The starting design was a nanobody directed at a DUF6882 domain-containing protein from Campylobacter.

Target sequence: MQEAVSKLIVKGRRWSVDFERGEISFGDDAPHAIWYIGSEASGSRTWLWGYENINRLDERLLALARNVRDFGLRHGLAELSTPRLALSAEINGHALSTIACGLSQEPAIYYRCPHAGGAVFVAFAAGECVSSDGTIKLSMDANELISLARNYIGAFQLNHAVFIKALLLRNGTKFSEAAGKIVANFKNDAVFSFDNLGRLSEVKFAV

Starting nanobody: QVQLVESGGGLVQPGRSLRLSCAASGYTRRLIYMAWYRQAPGKQRELVASITSEGDTDYADSVKGRFTISRDNGKNTVYLQMNSLKPEDTAVYYCNVDFSNYWGQGTQVTVSS

This is the structural model for those sequences.
């Protein structure tokens, strides 16, 4: 989803941001309204969530980041509610922005705005973007959701089941819990199994 | 209304110093990213130095050790201290903020014997 939308909107063109208007532009195309997610700093090797708002950006730009913080507080996901995090292979702007967009009320994608000292990450609505058949795919199938979970579950040393349930809820996928497993009702049911430490160990499709 | 005003340019001999400033006005917030670019005649605008609101700096290889970027977050003002100036530093110097397409008029720096 993120890659396909990037191809259709960005098209390899130059970008610019206007934080006063809350907009991003690619080439001469009409601008997109944005939300500020956060920033990476290369010197300190840290991520800073936008809800900490050290630069006093307009509060309208912070709605998505605040939703992420509130979700983290509700579900005990410290990485989402801790304003500043050390960068790692698992904790970085791509991983955290993917989660933020997945938690958005509206379909959203992010854009990494690189600069010499790091990068700024913004989100914008993907509702006008195009999918493989000419429309944007607004939900993930089982393989897409599993791939997202596997790529980023390491960012959460605890609460793997909570993260997976959050993804399923945002995706509009019904699920049930029984015997230490989550059964997600895709076209074929996907069964998520956890080890004795509560970490995701296996995903199987029911036949 | 937002405005970028560069100043501090001039004509100097090789080996001398200049200090550039850029005042960014019309913002009610702290700017995330401030940078100096330069453009010599017939060339593309190139990044010279940059600084974030948290103080992270970066420099073009051609100016490392000679130029120092700094900022005053309280005023949204960025500075470029240019020491040991060379003729190849001759250009119009522009500041830019927050990755925008918004540019001021620039300030001319000429290094000539």

Every structure and binding effect described here was computed, not measured. Numbering is sequential along each chain, rather than by an antibody scheme.

The nanobody engaged the target with all three binding loops. In CDR1, Arg29 formed a salt bridge with target Glu20, and Ile32 lay against target Phe19, Tyr36, Asn55 and Leu57. In CDR2, Ser53 hydrogen-bonded to target Asn55, and Glu54 paired with target Arg84. In CDR3, Phe99 rested among target Trp15, Phe19, His115 and Val120.

Each mutant was made by editing the best nanobody so far, called the incumbent, and was compared with it.

## Mutant 1: position 99

Our model estimated that changing phenylalanine 99 to tyrosine diminished binding. Phe99 had occupied a largely nonpolar patch, its backbone hydrogen-bonded to target Val17. The mutant had no reliable pose, so the contacts could not explain the loss. The starting design stayed.

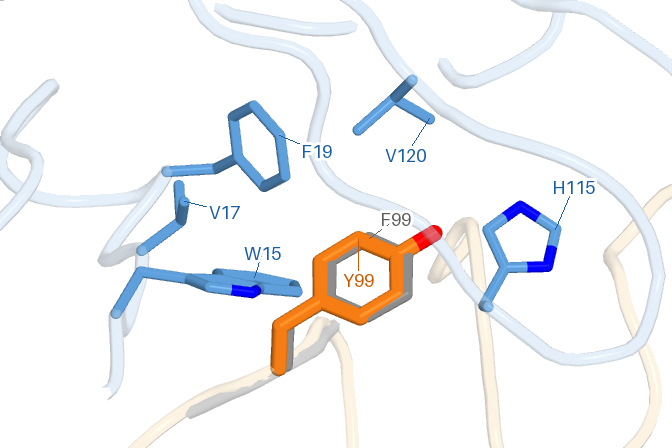
Phenylalanine 99 to tyrosine near target Trp15, Phe19 and His115, with the old side chain gray, the new orange and target residues blue. The close-ups each come from a single predicted structure, whose polar contacts are dashed; the text counts only contacts that most of the models share.

## Mutant 2: position 29

With arginine 29 changed to glycine, predicted binding worsened sharply. Besides its salt bridge, Arg29 had lain along target Phe19, Glu20, Arg56 and Leu57. Glycine has no side chain to cover that surface, which may be why no dependable pose emerged. The edit was dropped.

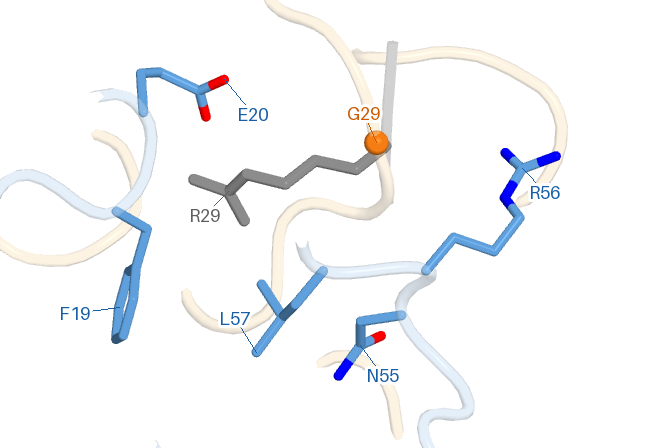
Arginine 29 to glycine, overlaid on the earlier pose beside target Phe19, Glu20 and Leu57.

## Mutant 3: position 54

Against the incumbent, glutamate 54 to glutamine was predicted to bind far worse. Glu54 had touched target Ile54 and paired with target Arg84. Glutamine keeps the shape but loses the charge, suggesting that the salt bridge mattered. The pose became uncertain, and Glu54 stayed.

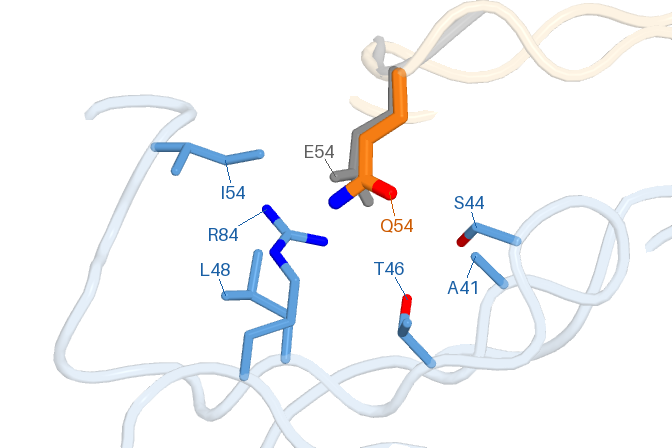
Glutamate 54 to glutamine, overlaid on the earlier pose near target Ile54 and Arg84.

## Mutant 4: position 53

Modeling serine 53 to alanine suggested greatly impaired binding. Alanine lacks the hydroxyl that had hydrogen-bonded to target Asn55, a plausible reason why the mutant could not be placed reliably. Serine was retained.

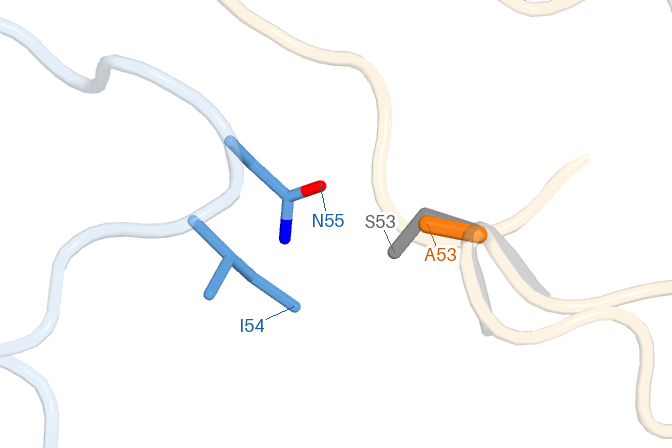
Serine 53 to alanine, overlaid on the earlier pose by target Ile54 and Asn55.

## Mutant 5: position 33

The tyrosine 33 to proline mutant was set against the incumbent, and its predicted binding was far inferior. Tyr33 had leaned on target His115. Proline removes the aromatic ring and constrains the backbone, and either might explain the unresolved pose. The incumbent stood.

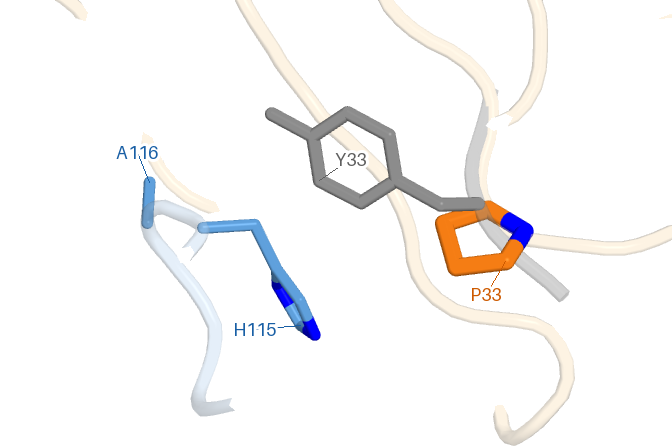
Tyrosine 33 to proline, overlaid on the earlier pose near target His115 and Ala116.

## Mutant 6: positions 56 and 101

Our model estimated that aspartate 56 to glutamate, with asparagine 101 to phenylalanine, greatly diminished binding. Asp56 had only grazed the target around Ser44, while Asn101 had hydrogen-bonded to target Ser16, as phenylalanine's ring cannot. No trustworthy pose emerged, and the edits' effects could not be separated. Both were discarded.

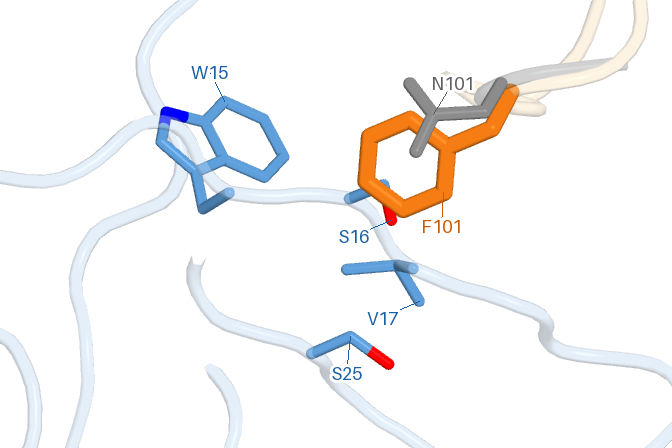
Asparagine 101 to phenylalanine, overlaid on the earlier pose near target Trp15, Ser16 and Val17.

## Mutant 7: position 53

When serine 53 went to aspartate, predicted binding fell steeply. Aspartate can accept hydrogen bonds, but it is larger, charged and normally unable to donate one. With this pose also uncertain, the contact with target Asn55 seemed to favor a small hydroxyl. Ser53 remained.

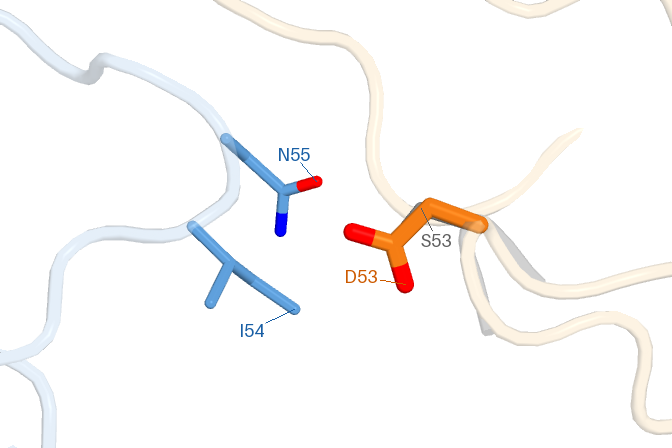
Serine 53 to aspartate, overlaid on the earlier pose by target Ile54 and Asn55.

## Mutant 8: positions 33 and 98

Tyrosine 33 to leucine, with aspartate 98 to serine, was predicted to be far worse than the incumbent. The original residues had touched target His115 and Phe19, respectively. Smaller side chains may have covered them less well, but no reliable pose showed which mattered. Neither edit was kept.

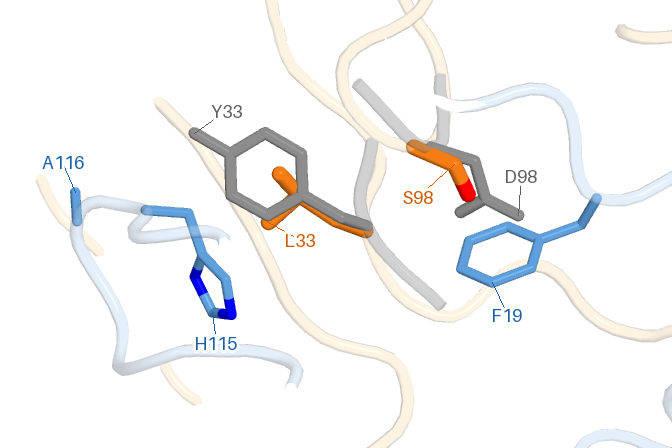
Tyrosine 33 to leucine and aspartate 98 to serine, overlaid on the earlier pose near target Phe19 and His115.

## Mutant 9: position 29

In the model, arginine 29 to glutamine appeared to impair binding severely. Glutamine is shorter and neutral, so it may have offered neither arginine's reach across target Phe19 and Leu57 nor its attraction to target Glu20. The pose was undetermined, and the incumbent stayed.

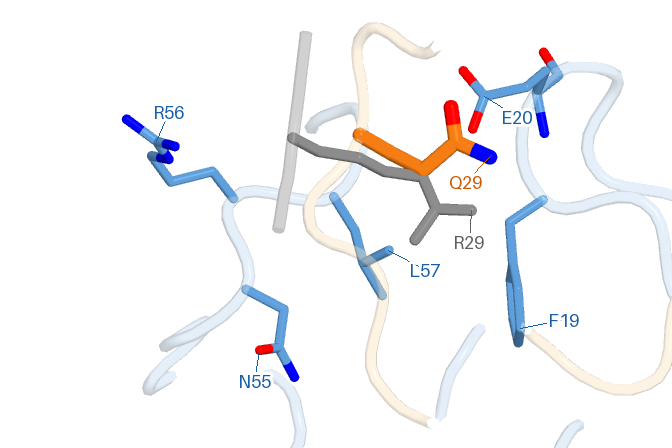
Arginine 29 to glutamine, overlaid on the earlier pose beside target Phe19, Glu20 and Leu57.

## Mutant 10: position 32

The isoleucine 32 to phenylalanine mutant had far superior predicted binding. The ring kept isoleucine's contacts with target Phe19, Tyr36, Asn55 and Leu57 and also reached Val120, probably filling this mostly hydrophobic pocket more completely.

Nearby, the nanobody's Arg30 gained a backbone hydrogen bond to target Asn55, and Thr52 met target Gly117, while some contacts by Arg29, Asp58 and Asp98 lapsed. This mutant became the incumbent.

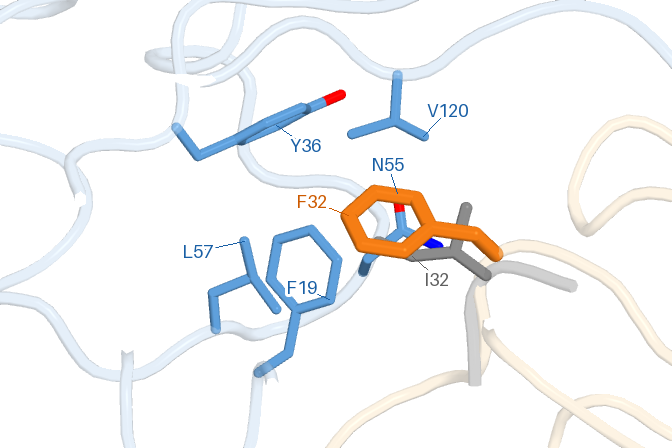
Isoleucine 32 to phenylalanine among target Phe19, Tyr36, Asn55, Leu57 and Val120.

## Mutant 11: positions 29 and 33

Our model estimated that arginine 29 to tyrosine, with tyrosine 33 to phenylalanine, boosted binding. Tyr29 gave up the salt bridge but still covered target Phe19, Glu20 and Leu57, suggesting that packing could serve here without charge. Phe33 kept target His115 and added Ala116 and Gly117.

Target Glu20 lost contact with the nanobody's Tyr27 but gained hydrogen bonds from Thr28. Both edits were carried forward, with neither earning sole credit.

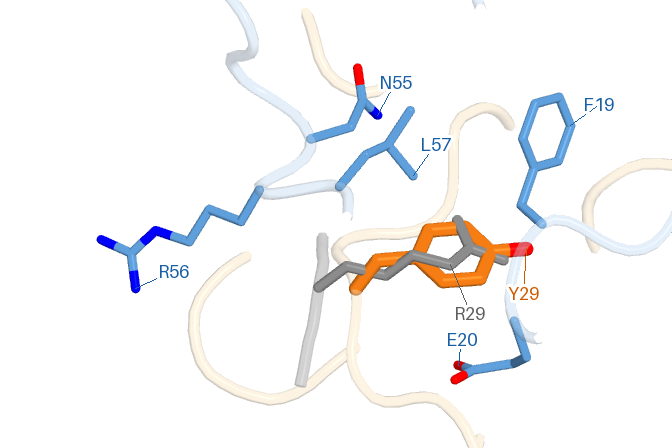
Arginine 29 to tyrosine beside target Phe19, Glu20 and Leu57.

## Mutant 12: positions 28 and 99

With threonine 28 to serine and phenylalanine 99 to tyrosine, predicted binding improved. Ser28 kept the hydrogen bonds to target Glu20, though not threonine's packing. Tyr99 lost target Val120 but hydrogen-bonded to the backbone of target Cys113, while Phe33 slipped off target Ala116 and Gly117.

Tyr99 had been unfavorable in the starting design, so its value apparently depended on its surroundings, including perhaps Ser28. The pair joined the incumbent.

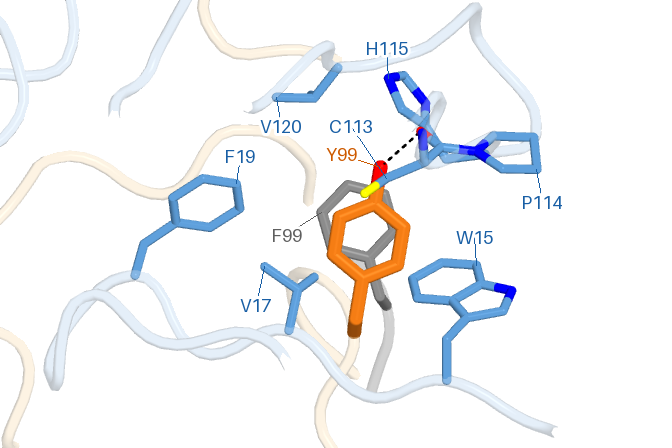
Phenylalanine 99 to tyrosine among target Trp15, Phe19, Cys113 and His115.

## Mutant 13: positions 28 and 52

Serine 28 to histidine, with threonine 52 to serine, was predicted to bind far worse than the incumbent. Ser28 had bonded to target Glu20, and Thr52 had touched target Gly117. Neither replacement held a stable contact, the pose shifted, and Tyr99 left target Trp15. Either histidine's bulk or the missing methyl at 52 could have been responsible. Both edits were dropped.

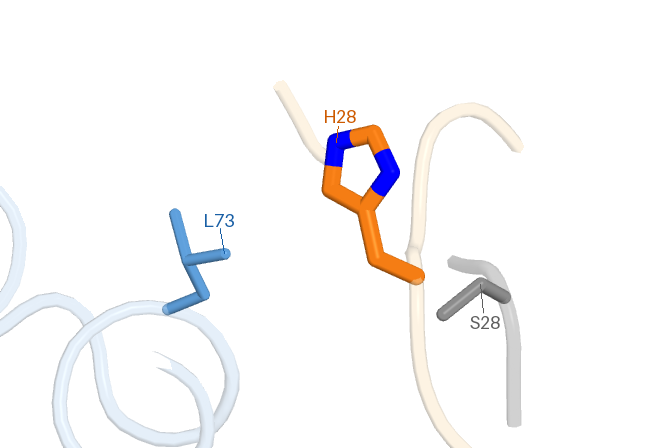
Serine 28 to histidine, with the old nanobody overlaid on the new pose and target Leu73 drawn.

## Mutant 14: positions 29 and 33

Modeled together, tyrosine 29 to arginine and phenylalanine 33 to tyrosine appeared to impair binding. This reversal restored the salt bridge and Tyr27's contact with target Glu20, and position 33 still touched target His115. However, Ser28 lost its hydrogen bonds to Glu20, which may have been worth more than the bridge. Tyr29 and Phe33 stayed.

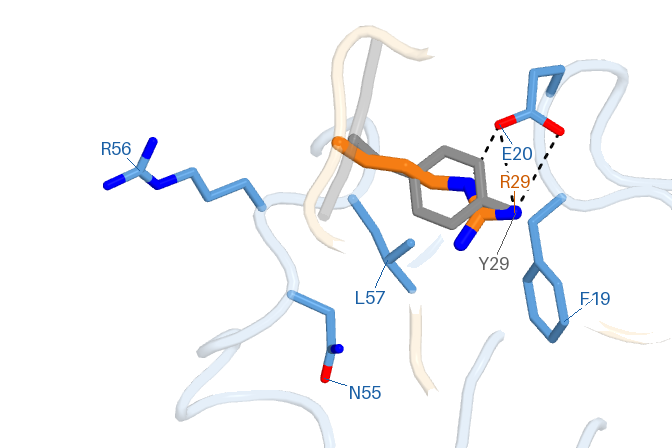
Tyrosine 29 to arginine beside target Phe19, Glu20 and Leu57.

## Mutant 15: positions 32 and 58

The mutant combining phenylalanine 32 to tyrosine with aspartate 58 to isoleucine had far inferior predicted binding. Phe32 had filled its pocket, whereas Asp58 had merely brushed target Ala116. Burying a hydroxyl at 32 may have been costly, but with paired edits and no dependable pose this remained conjecture. The incumbent stood.

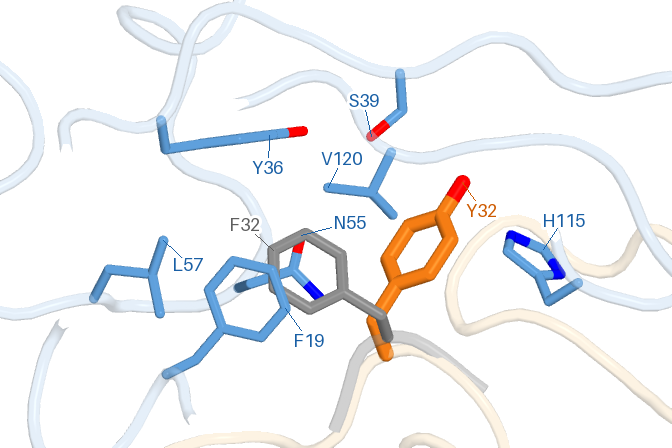
Phenylalanine 32 to tyrosine, overlaid on the earlier pose among target Phe19, Tyr36, Leu57 and Val120.

## Mutant 16: positions 29 and 31

Our model estimated that tyrosine 29 to phenylalanine, with leucine 31 to phenylalanine, greatly diminished binding. No hydrogen bond had been seen from Tyr29's hydroxyl, and Leu31 had only skimmed target Asn55, so the old contacts did not explain the loss of a reliable pose. Neither edit was kept.

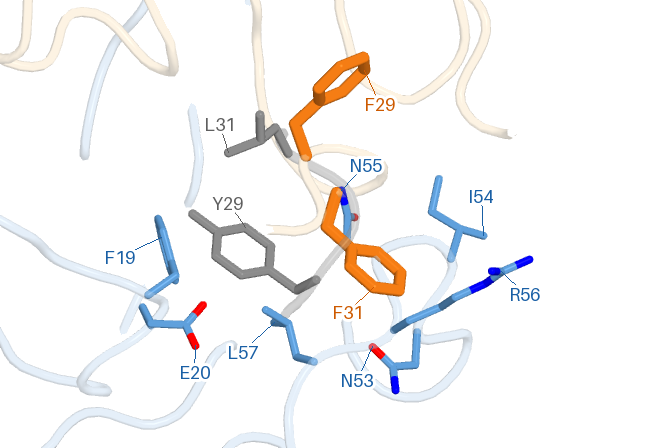
Tyrosine 29 and leucine 31 each to phenylalanine, overlaid on the earlier pose near target Phe19, Glu20 and Asn55.

## Mutant 17: positions 31 and 32

With leucine 31 to phenylalanine and phenylalanine 32 to aspartate, predicted binding worsened sharply. The nanobody adopted a different pose, with Asp32 paired to target Arg74 and Phe31 making no lasting contact. A charge probably suited the hydrophobic pocket poorly, although Phe31 may have contributed. Both edits were discarded.

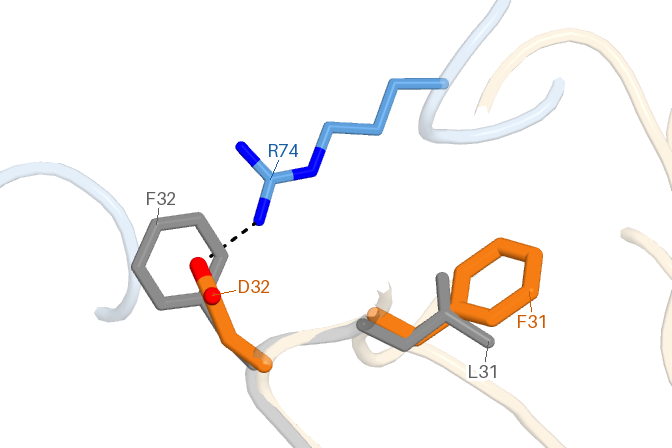
Leucine 31 to phenylalanine and phenylalanine 32 to aspartate, with the old nanobody overlaid on the new pose near target Arg74.

## Mutant 18: positions 29 and 54

Tyrosine 29 to tryptophan, with glutamate 54 to tyrosine, was predicted to bind far worse, leaving the incumbent in place. Tryptophan may have been too bulky for the surface by target Phe19 and Leu57. Tyr54 could not form a salt bridge with target Arg84, echoing the glutamine mutant. No reliable pose emerged to distinguish these explanations.

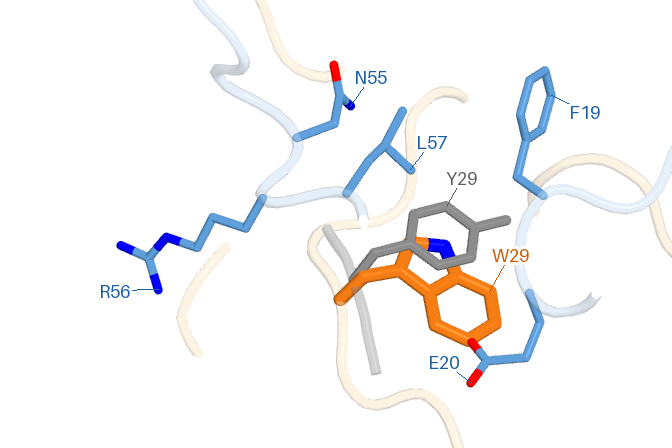
Tyrosine 29 to tryptophan, overlaid on the earlier pose beside target Phe19, Glu20 and Leu57.

## The design and its target

The best design overall was mutant 12, carrying Ser28, Tyr29, Phe32, Phe33 and Tyr99. Its interface was modeled with confidence, and its predicted binding was far better than the starting design's.

Final nanobody: QVQLVESGGGLVQPGRSLRLSCAASGYSYRLFFMAWYRQAPGKQRELVASITSEGDTDYADSVKGRFTISRDNGKNTVYLQMNSLKPEDTAVYYCNVDYSNYWGQGTQVTVSS

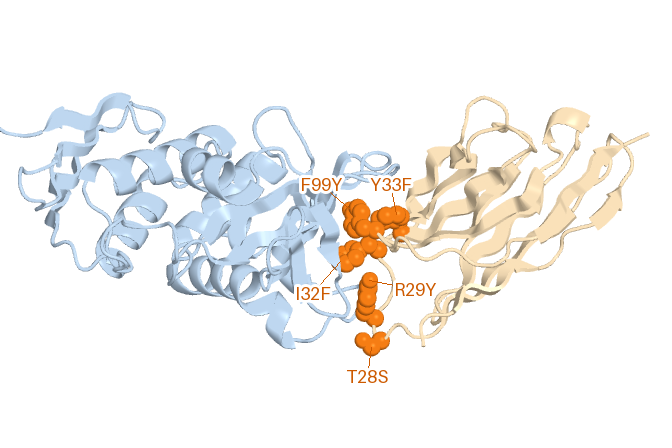
The whole final complex, with the target pale blue, the nanobody pale orange and side chains that differ from the start as orange spheres.

The predictions favored an aromatic core around target Phe19. The clearest gain came from phenylalanine at nanobody position 32, reaching target Tyr36, Leu57 and Val120. Tyrosine at 29 and phenylalanine at 33 were favored as a pair, covering target Leu57 and His115 respectively. Tyrosine at 99, bonded to the backbone of target Cys113, was favored only alongside the other retained edits.

Around that core, the predictions favored specific polar partners: a small hydroxyl residue at 28 for target Glu20, the backbone of Arg30 and a serine at 53 for target Asn55, and glutamate at 54 for target Arg84. They argued against glycine or glutamine at 29, proline at 33, alanine or aspartate at 53, and removing the charge at 54. More tentatively, since these came only in paired edits, they disfavored histidine at 28, phenylalanine at 31, and a hydroxyl or charge at 32.